How does an antibody grip a surface that is greasy in one place and crowded with charges in the next? That is the problem posed by this site on a sulfurtransferase of the TusA family, where methionine, leucine and proline lie close to a mixture of acidic and basic side chains.

Target sequence: MDVEELKNLKPDLVVDARGQSCPGPMLEAKKALTKVPAGGILEVLSSDKGTRRDLPALCKKMGHEFLGYIEEGGYDRLFVRKKK

Starting antibody Fv: VH: EVQLVESGGGLVKPGGSLRLSCAASGFTFSKYYMHWVRQTPEKRLEWVATISPVFDLEYFPDSVKGRFTISRDNAKNSLYLQMNSLRAEDTAVYYCARSAFISGVFYYDALAVWGQGTTVTVSS VL: DIVMTQTPLSLSVTPGQPASISCKSSQRLDDSDGDAYLNWYLQKPGQSPQLLIYYASNRFSGVPDRFSGSGSGTDFTLKISRVEAEDVGVYYCMQVSQDTDTFGGGTKVEIK

Co-folded model of the target and the binder:
């Protein structure tokens, strides 16, 4: 998805993991996915640049969809769709 | 003192297998991205594999994907590279590398610590 | 994969003189925040590579201030303000902007 499409998403859950270093944002994301309904959207806020690489890989491993991320000042807004 | 020591290199025939090890010391191994980088006889550097400290997520270039496996054992402070279906172009010095931790921030692809390397030769 | 092109292939420098190494990428390496995902390494003779510069312009701990990195987009430069004998070796750039990482071909620096 492009940035304009991402900005228009309405997440079912937002996890604020800014200020946490690896592995914090990824642990919070995985934990939060258990609370998102099937088909729902999780937004993760992360200041850790490793999340850009690891979250898509985790989504692929778990069978979820990584939608993309929006670069903000000093952190990212990363979006996942829970498939099941 | 932070150290990485590779081992397990040697001579192997094409189609063969080899397992490299990297012993880590002087830091909390489980918190770091770890990498394998190889240097060909022509002195080109090629990234080979990365393993994330989070859920052991693994990353490979297409040239080795499906033939190489990366793993870690946090209890033994050890990183491994399993190389299968070896080819002549896999001949190189293989380095183990650790990501950077600078002023409280992890830089996962800035390779701050390197081992001495172990030599793999794939030849008939 | 992003192709990294380094120039020159080799450089012979009189001690105390400046040196400049270019690294060009086939795609942009920077983001909207201005972070550029390019690192520089030096491999001295008989040694493993060592990190010099991370994210285009940040000097790694213990690296002398005569080393500086600059650039954005697809064009990056490593400068040595006054080359010393200990600076001899092969310099590599490395892009880390995507799911795969790639190195430049190297620039050999030697003293004449």
């Amino acid at each position: 998805m492009d940035v304009e499409e991402l900005k228009n998403l309405k997440p079912d859950l937002v996890v604020d993991a800014r200020g946490q270093s690896c592995p914090g944002p990824m642990l919070e994301a995985k934990k939060a996915l258990t609370k998102v309904p099937a088909g729902g959207i999780l937004e993760v806020l992360s200041s850790d640049k490793g999340t850009r690489r690891d979250l898509p890989a985790l989504c692929k491993k778990m069978g979820h969809e990584f939608l993309g991320y929006i670069e903000e000042g000093g952190y990212d807004r990363l979006f996942v769709r829970k498939k099941k | 003192e932070v150290q990485l020591v590779e081992s397990g290199g040697g001579l192997v025939k094409p189609g063969g297998s080899l397992r490299l090890s990297c012993a880590a010391s002087g830091f909390t191994f489980s918190k770091y991205y770890m990498h394998w980088v190889r240097q060909t006889p022509e002195k080109r550097l090629e990234w080979v594999a990365t393993i994330s400290p989070v859920f052991d997520l693994e990353y490979f270039p297409d040239s080795v994907k499906g033939r190489f496996t990366i793993s870690r054992d946090n209890a033994k402070n050890s990183l491994y590279l399993q190389m299968n279906s070896l080819r002549a172009e896999d001949t190189a010095v293989y380095y183990c590398a650790r990501s950077a931790f600078i002023s409280g921030v992890f830089y996962y692809d800035a390779l701050a610590v390197w081992g001495q390397g172990t030599t793999v030769t794939v030849s008939s | 994969d992003i192709v990294m092109t380094q120039t020159p292939l080799s450089l012979s420098v009189t001690p105390g003189q400046p040196a400049s190494i270019s690294c060009k990428s086939s795609q942009r390496l920077d983001d909207s925040d201005g972070d550029a995902y390019l690192n520089w390494y030096l491999q001295k003779p008989g040694q493993s590579p060592q990190l010099l510069i991370y994210y285009a312009s940040n000097r790694f701990s213990g690296v002398p201030d005569r080393f500086s990195g600059s650039g954005s987009g697809t064009d990056f430069t490593l400068k040595i303000s006054r080359v010393e004998a200990e600076d001899v070796g092969v310099y590599y750039c490395m892009q880390v902007s995507q799911d795969t990482d790639t190195f430049g071909g190297g620039t050999k620096v030697e003293i004449k």

All structures and binding effects here come from computation, not from measurement. Residues are numbered sequentially along each chain, without an antibody numbering scheme. Each variant is made from, and compared with, the best design so far, called the incumbent.

## Heavy-chain position 54

Where does heavy-chain Val54Phe stand relative to the starting design?

Prediction: level with it. Valine rests against target Pro23 and Met26, whereas phenylalanine keeps only Pro23, and contacts elsewhere with target Ser21, Cys22 and Lys49 lapse. The extra hydrophobic bulk apparently buys nothing, and valine stays.

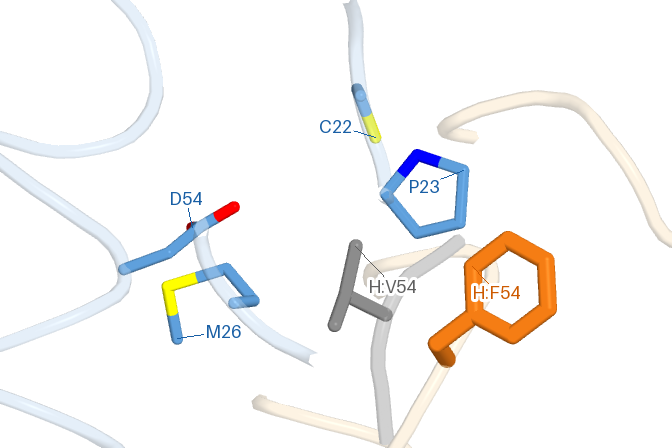
Heavy-chain Val54Phe near target Cys22, Pro23, Met26 and Asp54, with the old side chain gray, the new one orange and target residues blue. Only one of the repeated predictions is pictured each time, with dashes for its possible hydrogen bonds; the discussion ignores those that don't recur across predictions.

## Both CDR3 loops

Do heavy-chain Ala112Gly and light-chain Gln98Arg together compromise binding?

Prediction: no, they match the incumbent. Heavy-chain position 112 makes no lasting target contact either way. Light-chain Arg98 gains a hydrogen bond to target Arg53, but through its backbone, so the new charge finds no partner. Neither substitution is kept.

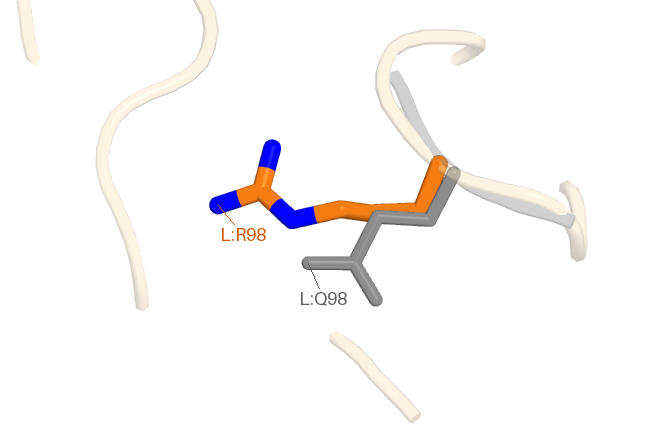
Light-chain Gln98Arg, with no target residue near enough to be drawn.

## Heavy-chain 57 with light-chain 33

Does combining heavy-chain Leu57Tyr with light-chain Asp33Tyr enhance binding?

Prediction: no, it reduces binding greatly. In the incumbent, heavy-chain Leu57 nestles against target Asp54, Ala57 and Leu58, while light-chain Asp33 lies against the similarly charged target Glu71. The variant cannot be placed reliably on the target, so its contacts are unknown and either tyrosine could be responsible.

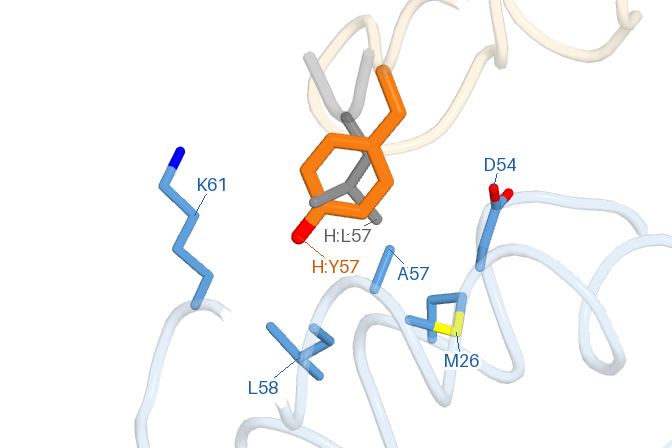
Heavy-chain Leu57Tyr beside target Met26, Asp54, Ala57, Leu58 and Lys61.

## Heavy-chain 57 with light-chain 31

What does heavy-chain Leu57Tyr do to the interaction when paired with light-chain Asp31Ser?

Prediction: the pair loosens it severely. Serine cannot form the salt bridges that light-chain Asp31 makes with target Lys49 and Arg52, and again no dependable complex emerges. The recurrence of Leu57Tyr suggests that a ring fits poorly against the target helix, but that substitution is not tested alone.

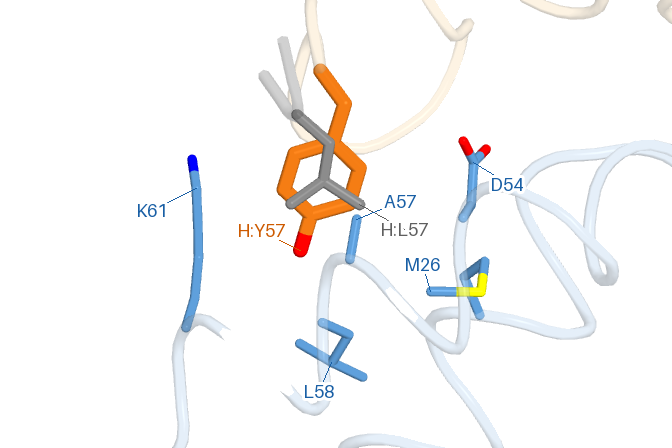
Heavy-chain Leu57Tyr in this variant, with target Met26, Asp54, Ala57, Leu58 and Lys61.

## Heavy-chain positions 33 and 52

Where does a variant with heavy-chain Tyr33Ala and Ser52Pro stand against the incumbent?

Prediction: far behind. Both original side chains hydrogen-bond to target Asp54, and the tyrosine also covers target Cys22. Both hydroxyls are now gone, and proline may distort the loop. With no trustworthy structure for the variant, these explanations remain inferences.

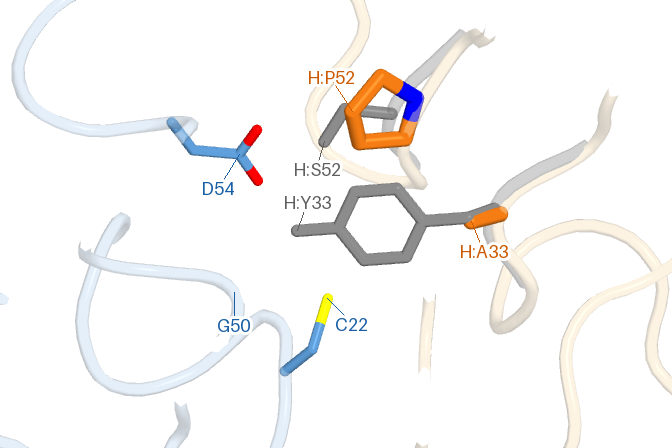
Heavy-chain Tyr33Ala and Ser52Pro, superimposed on the earlier design's pose, with target Cys22, Gly50 and Asp54.

## Heavy-chain positions 105 and 108

Do heavy-chain Val105Arg and Tyr108Trp compromise binding?

Prediction: no, they improve it, and this variant becomes the incumbent. Arginine reaches target Ser21, where valine had no stable contact. Tryptophan keeps the tyrosine's contact with target Gly50 and Arg53 but gives up Lys49. Glycine has no side chain, so it plausibly leaves room for a broad ring.

Elsewhere, light-chain Asp33 escapes the charge of target Glu71 and hydrogen-bonds to the backbone of target Gly74, while light-chain Asp35 loses its salt bridge to target Lys49. The credit belongs to the substitutions jointly.

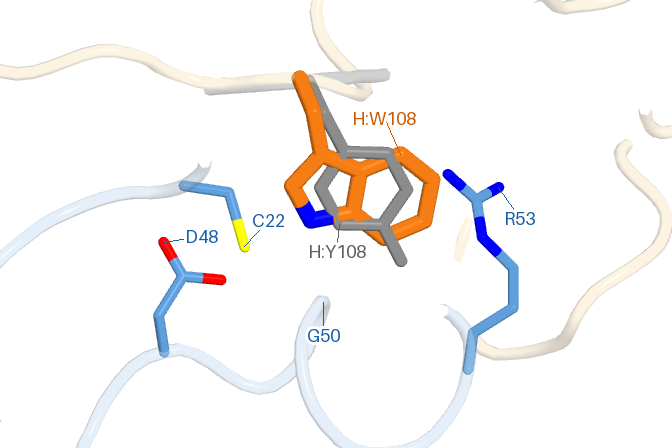
Heavy-chain Tyr108Trp, with the old binder superimposed on the new pose, near target Cys22, Asp48, Gly50 and Arg53.

## Tyrosine at heavy-chain 105

Does heavy-chain Arg105Tyr enhance binding?

Prediction: no, it reduces binding. Both side chains lie against target Ser21, and light-chain Asp33 even gains a salt bridge to target Lys49, so the contacts do not explain the decline. Arginine's charge or flexibility may matter.

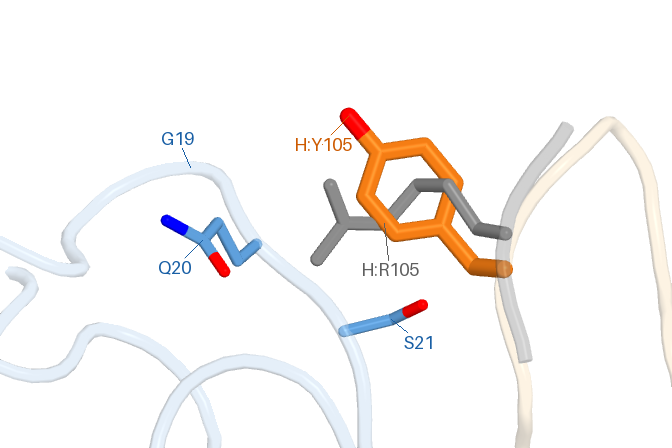
Heavy-chain Arg105Tyr beside target Gly19, Gln20 and Ser21.

## Heavy-chain position 59

What does heavy-chain Tyr59Leu do to the interaction?

Prediction: it loosens it drastically. This CDR-H2 tyrosine lays its ring against target Arg53 and Ala57 and hydrogen-bonds to target Asp54. With leucine, no credible binding arrangement is found. Because the substitution stands alone, the loss belongs to this position, which probably needs the ring, the hydroxyl or both.

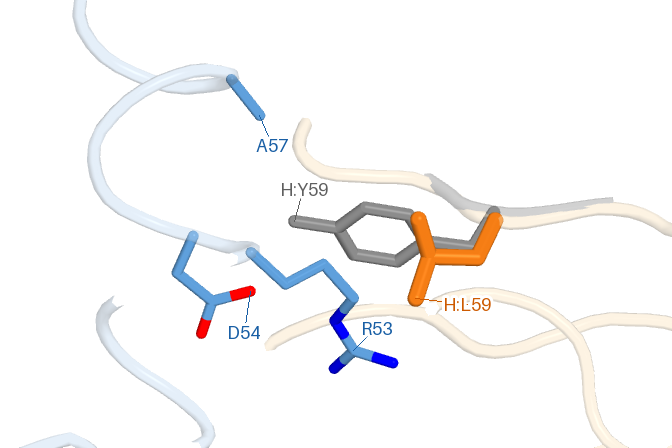
Heavy-chain Tyr59Leu, overlaid on the earlier design's pose, with target Arg53, Asp54 and Ala57.

## Heavy-chain positions 55 and 59

Where do heavy-chain Phe55Ala and Tyr59His leave the design relative to the incumbent?

Prediction: far behind it. The phenylalanine sits among target Met26, Lys30 and Leu58, a largely hydrophobic surface that alanine is probably too small to cover. Histidine is aromatic but lacks tyrosine's reach toward target Asp54. The variant's placement is uncertain, and the two effects cannot be separated.

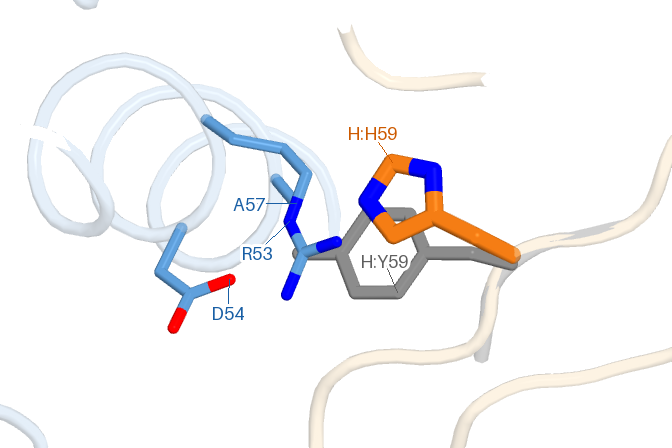
Heavy-chain Tyr59His, overlaid on the earlier design's pose, with target Arg53, Asp54 and Ala57.

## Phenylalanine at heavy-chain 105

Does heavy-chain Arg105Phe compromise binding?

Prediction: yes, it does. As with tyrosine, contact with target Ser21 persists and light-chain Asp33 pairs with target Lys49. The contacts again offer no explanation, but a ring fares worse than arginine with or without a hydroxyl.

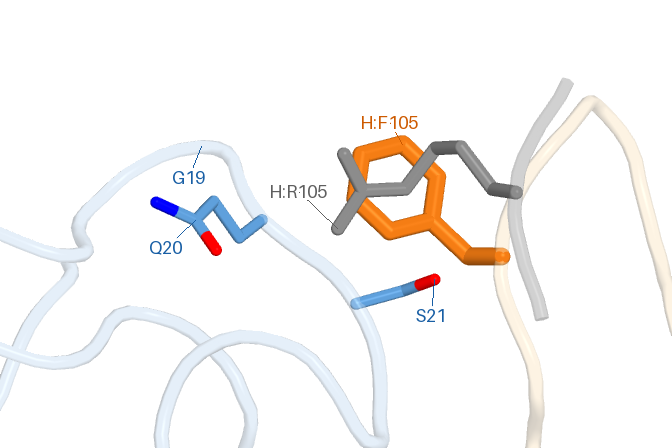
Heavy-chain Arg105Phe beside target Gly19, Gln20 and Ser21.

## Lysine at heavy-chain 105

Does heavy-chain Arg105Lys enhance binding?

Prediction: no, binding is essentially unaltered, and arginine stays. Lysine loses touch with target Ser21 at no evident cost, whereas the aromatic residues keep that contact and fall behind. This suggests that a flexible, positively charged side chain matters more than the contact itself.

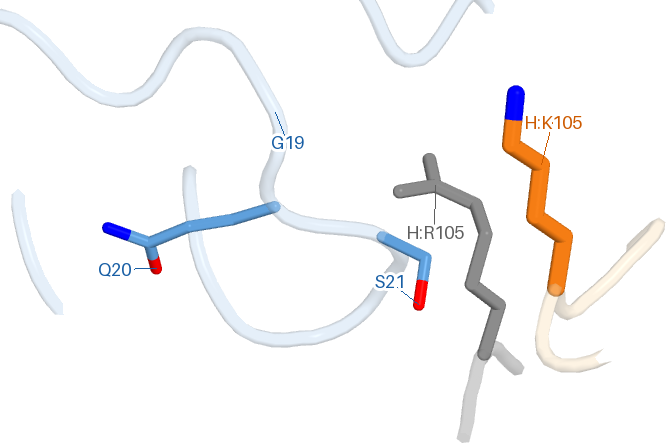
Heavy-chain Arg105Lys with target Gly19, Gln20 and Ser21.

## Heavy-chain 59 with light-chain 99

What do heavy-chain Tyr59Ile and light-chain Asp99Glu do to the interaction?

Prediction: they loosen it severely. Isoleucine removes the ring lying on target Arg53 and Ala57 and the hydroxyl serving target Asp54, while light-chain Asp99 only grazes Arg53 to begin with. No reliable complex emerges. The leucine result makes the lost tyrosine the likelier cause, though glutamate may contribute.

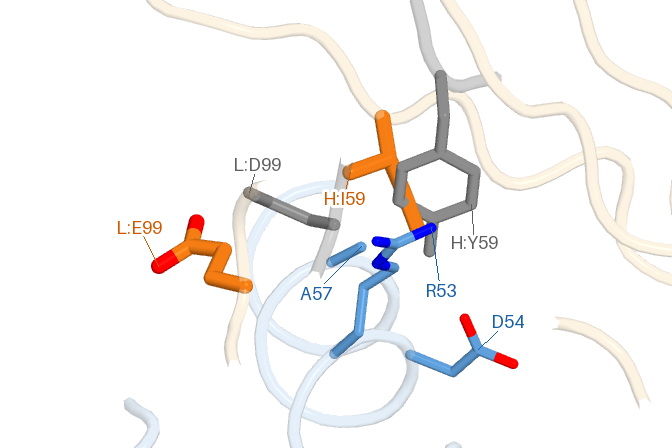
Heavy-chain Tyr59Ile and light-chain Asp99Glu around target Arg53, Asp54 and Ala57.

## Light-chain position 33

Where does light-chain Asp33Asn stand relative to the incumbent?

Prediction: ahead, and it takes over as incumbent. Asparagine stays against target Gly74, although the hydrogen bond to that backbone disappears. New hydrogen bonds join light-chain Ser32 to the backbone of target Glu72, and heavy-chain Trp108 to target Asp48. Removing a negative charge while keeping the shape plausibly helps CDR-L1 settle beside the target's acidic Glu71 and Glu72.

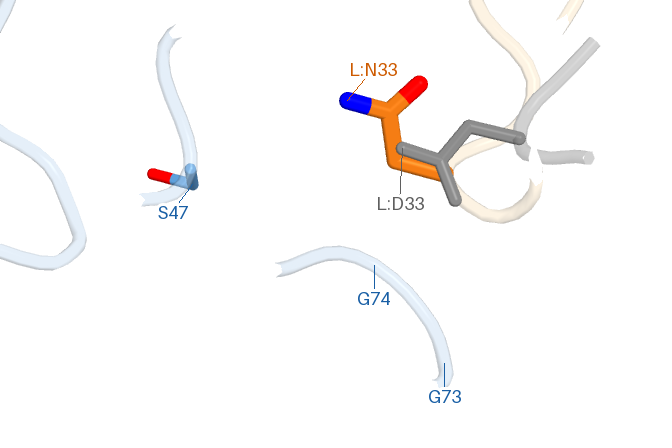
Light-chain Asp33Asn near target Ser47, Gly73 and Gly74.

## A pair in CDR-H3

Do heavy-chain Arg105Pro and Trp108Tyr compromise binding?

Prediction: yes, they weaken it. In the current incumbent, the arginine touches target Ser21, hydrogen-bonds to the backbone of target Gly19 and forms a salt bridge with target Asp48. Proline merely brushes target Lys49. Tyrosine still covers target Gly50 and Arg53 but lacks tryptophan's hydrogen bond to Asp48. Heavy-chain Tyr107 picks up that aspartate, apparently without making good the combined loss.

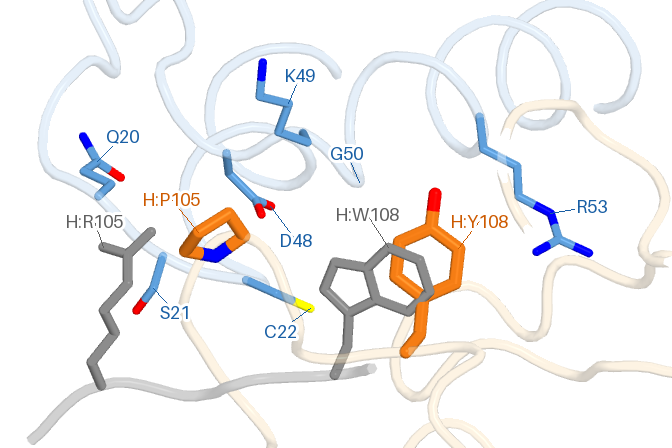
Heavy-chain Arg105Pro and Trp108Tyr with target residues including Ser21, Asp48, Lys49, Gly50 and Arg53.

## Heavy-chain positions 53 and 108

Do heavy-chain Pro53Asn and Trp108Met enhance binding?

Prediction: no, binding is about the same, and neither is kept. Asparagine meets target Pro23 as proline does. Methionine retains target Gly50 but loses Arg53 and Asp48, and heavy-chain Arg105 loses its salt bridge. New contacts, from heavy-chain Phe106 to target Cys22 and from light-chain Asp31 to target Arg52, may compensate. Tryptophan thus appears replaceable, at least in this pairing.

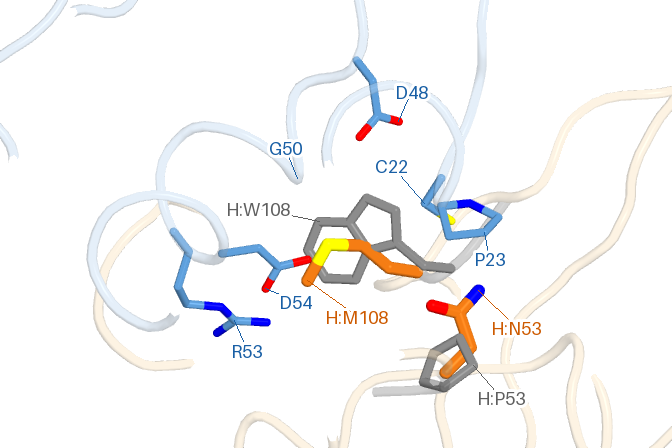
Heavy-chain Pro53Asn and Trp108Met with target residues including Cys22, Pro23, Asp48, Gly50 and Arg53.

## Light-chain position 31

What does light-chain Asp31Tyr do to the interaction?

Prediction: it tightens it, and the variant becomes the incumbent. The aspartate, by now, only skims target Lys49 and Glu71. Tyrosine lies against target Arg52 and Asp76 and hydrogen-bonds to the latter. A longer, neutral side chain seems to suit this patch of mixed charge, offering a flat face to the arginine and a hydroxyl to the carboxylate.

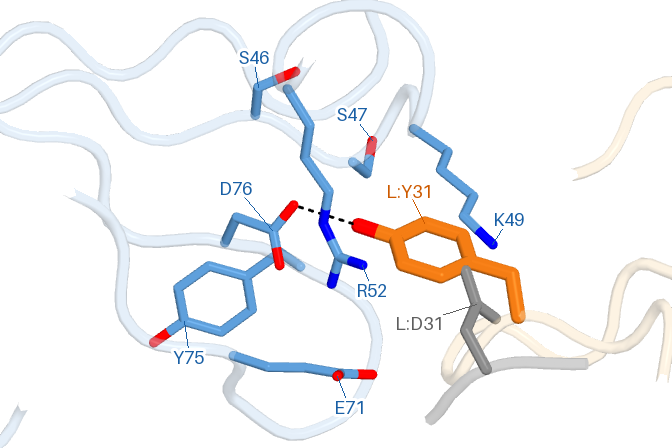
Light-chain Asp31Tyr with target residues including Lys49, Arg52, Glu71 and Asp76.

## The resulting design

The best design overall carries heavy-chain Val105Arg and Tyr108Trp with light-chain Asp31Tyr and Asp33Asn. It is predicted to bind far better than the start, through a confidently modelled interface.

Final sequence: VH: EVQLVESGGGLVKPGGSLRLSCAASGFTFSKYYMHWVRQTPEKRLEWVATISPVFDLEYFPDSVKGRFTISRDNAKNSLYLQMNSLRAEDTAVYYCARSAFISGRFYWDALAVWGQGTTVTVSS VL: DIVMTQTPLSLSVTPGQPASISCKSSQRLDYSNGDAYLNWYLQKPGQSPQLLIYYASNRFSGVPDRFSGSGSGTDFTLKISRVEAEDVGVYYCMQVSQDTDTFGGGTKVEIK

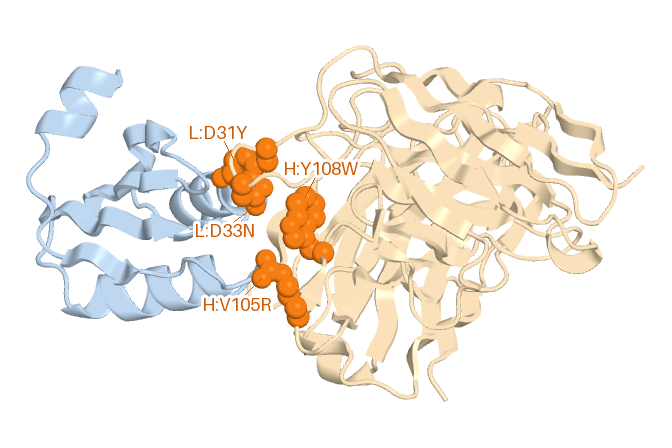
The whole final complex, with the target pale blue, the binder pale orange and side chains that differ from the start as orange spheres.

## What this target wants

The predictions favor an aromatic and hydrophobic core against the target's helices. Heavy-chain Tyr59 has the most direct support, and it shares target Asp54 with heavy-chain Tyr33. Heavy-chain Phe55 and Leu57 cover the nonpolar surface around target Met26, Leu27, Ala57 and Leu58. Apart from Tyr59, these positions are tested only in paired substitutions.

Around that core, the predictions favor arginine or lysine at heavy-chain 105, near target Ser21 and Asp48, and a large side chain over target Gly50 at heavy-chain 108, either tryptophan or possibly methionine. Facing the target's acidic stretch from Glu71 to Asp76, they prefer neutral polar residues to aspartate: tyrosine at light-chain 31 and asparagine at light-chain 33.

They argue against aromatic rings at heavy-chain 105 and, more tentatively, against enlarging heavy-chain Leu57 or trimming heavy-chain Tyr33 or Phe55 to alanine. Above all, they disfavor replacing heavy-chain Tyr59.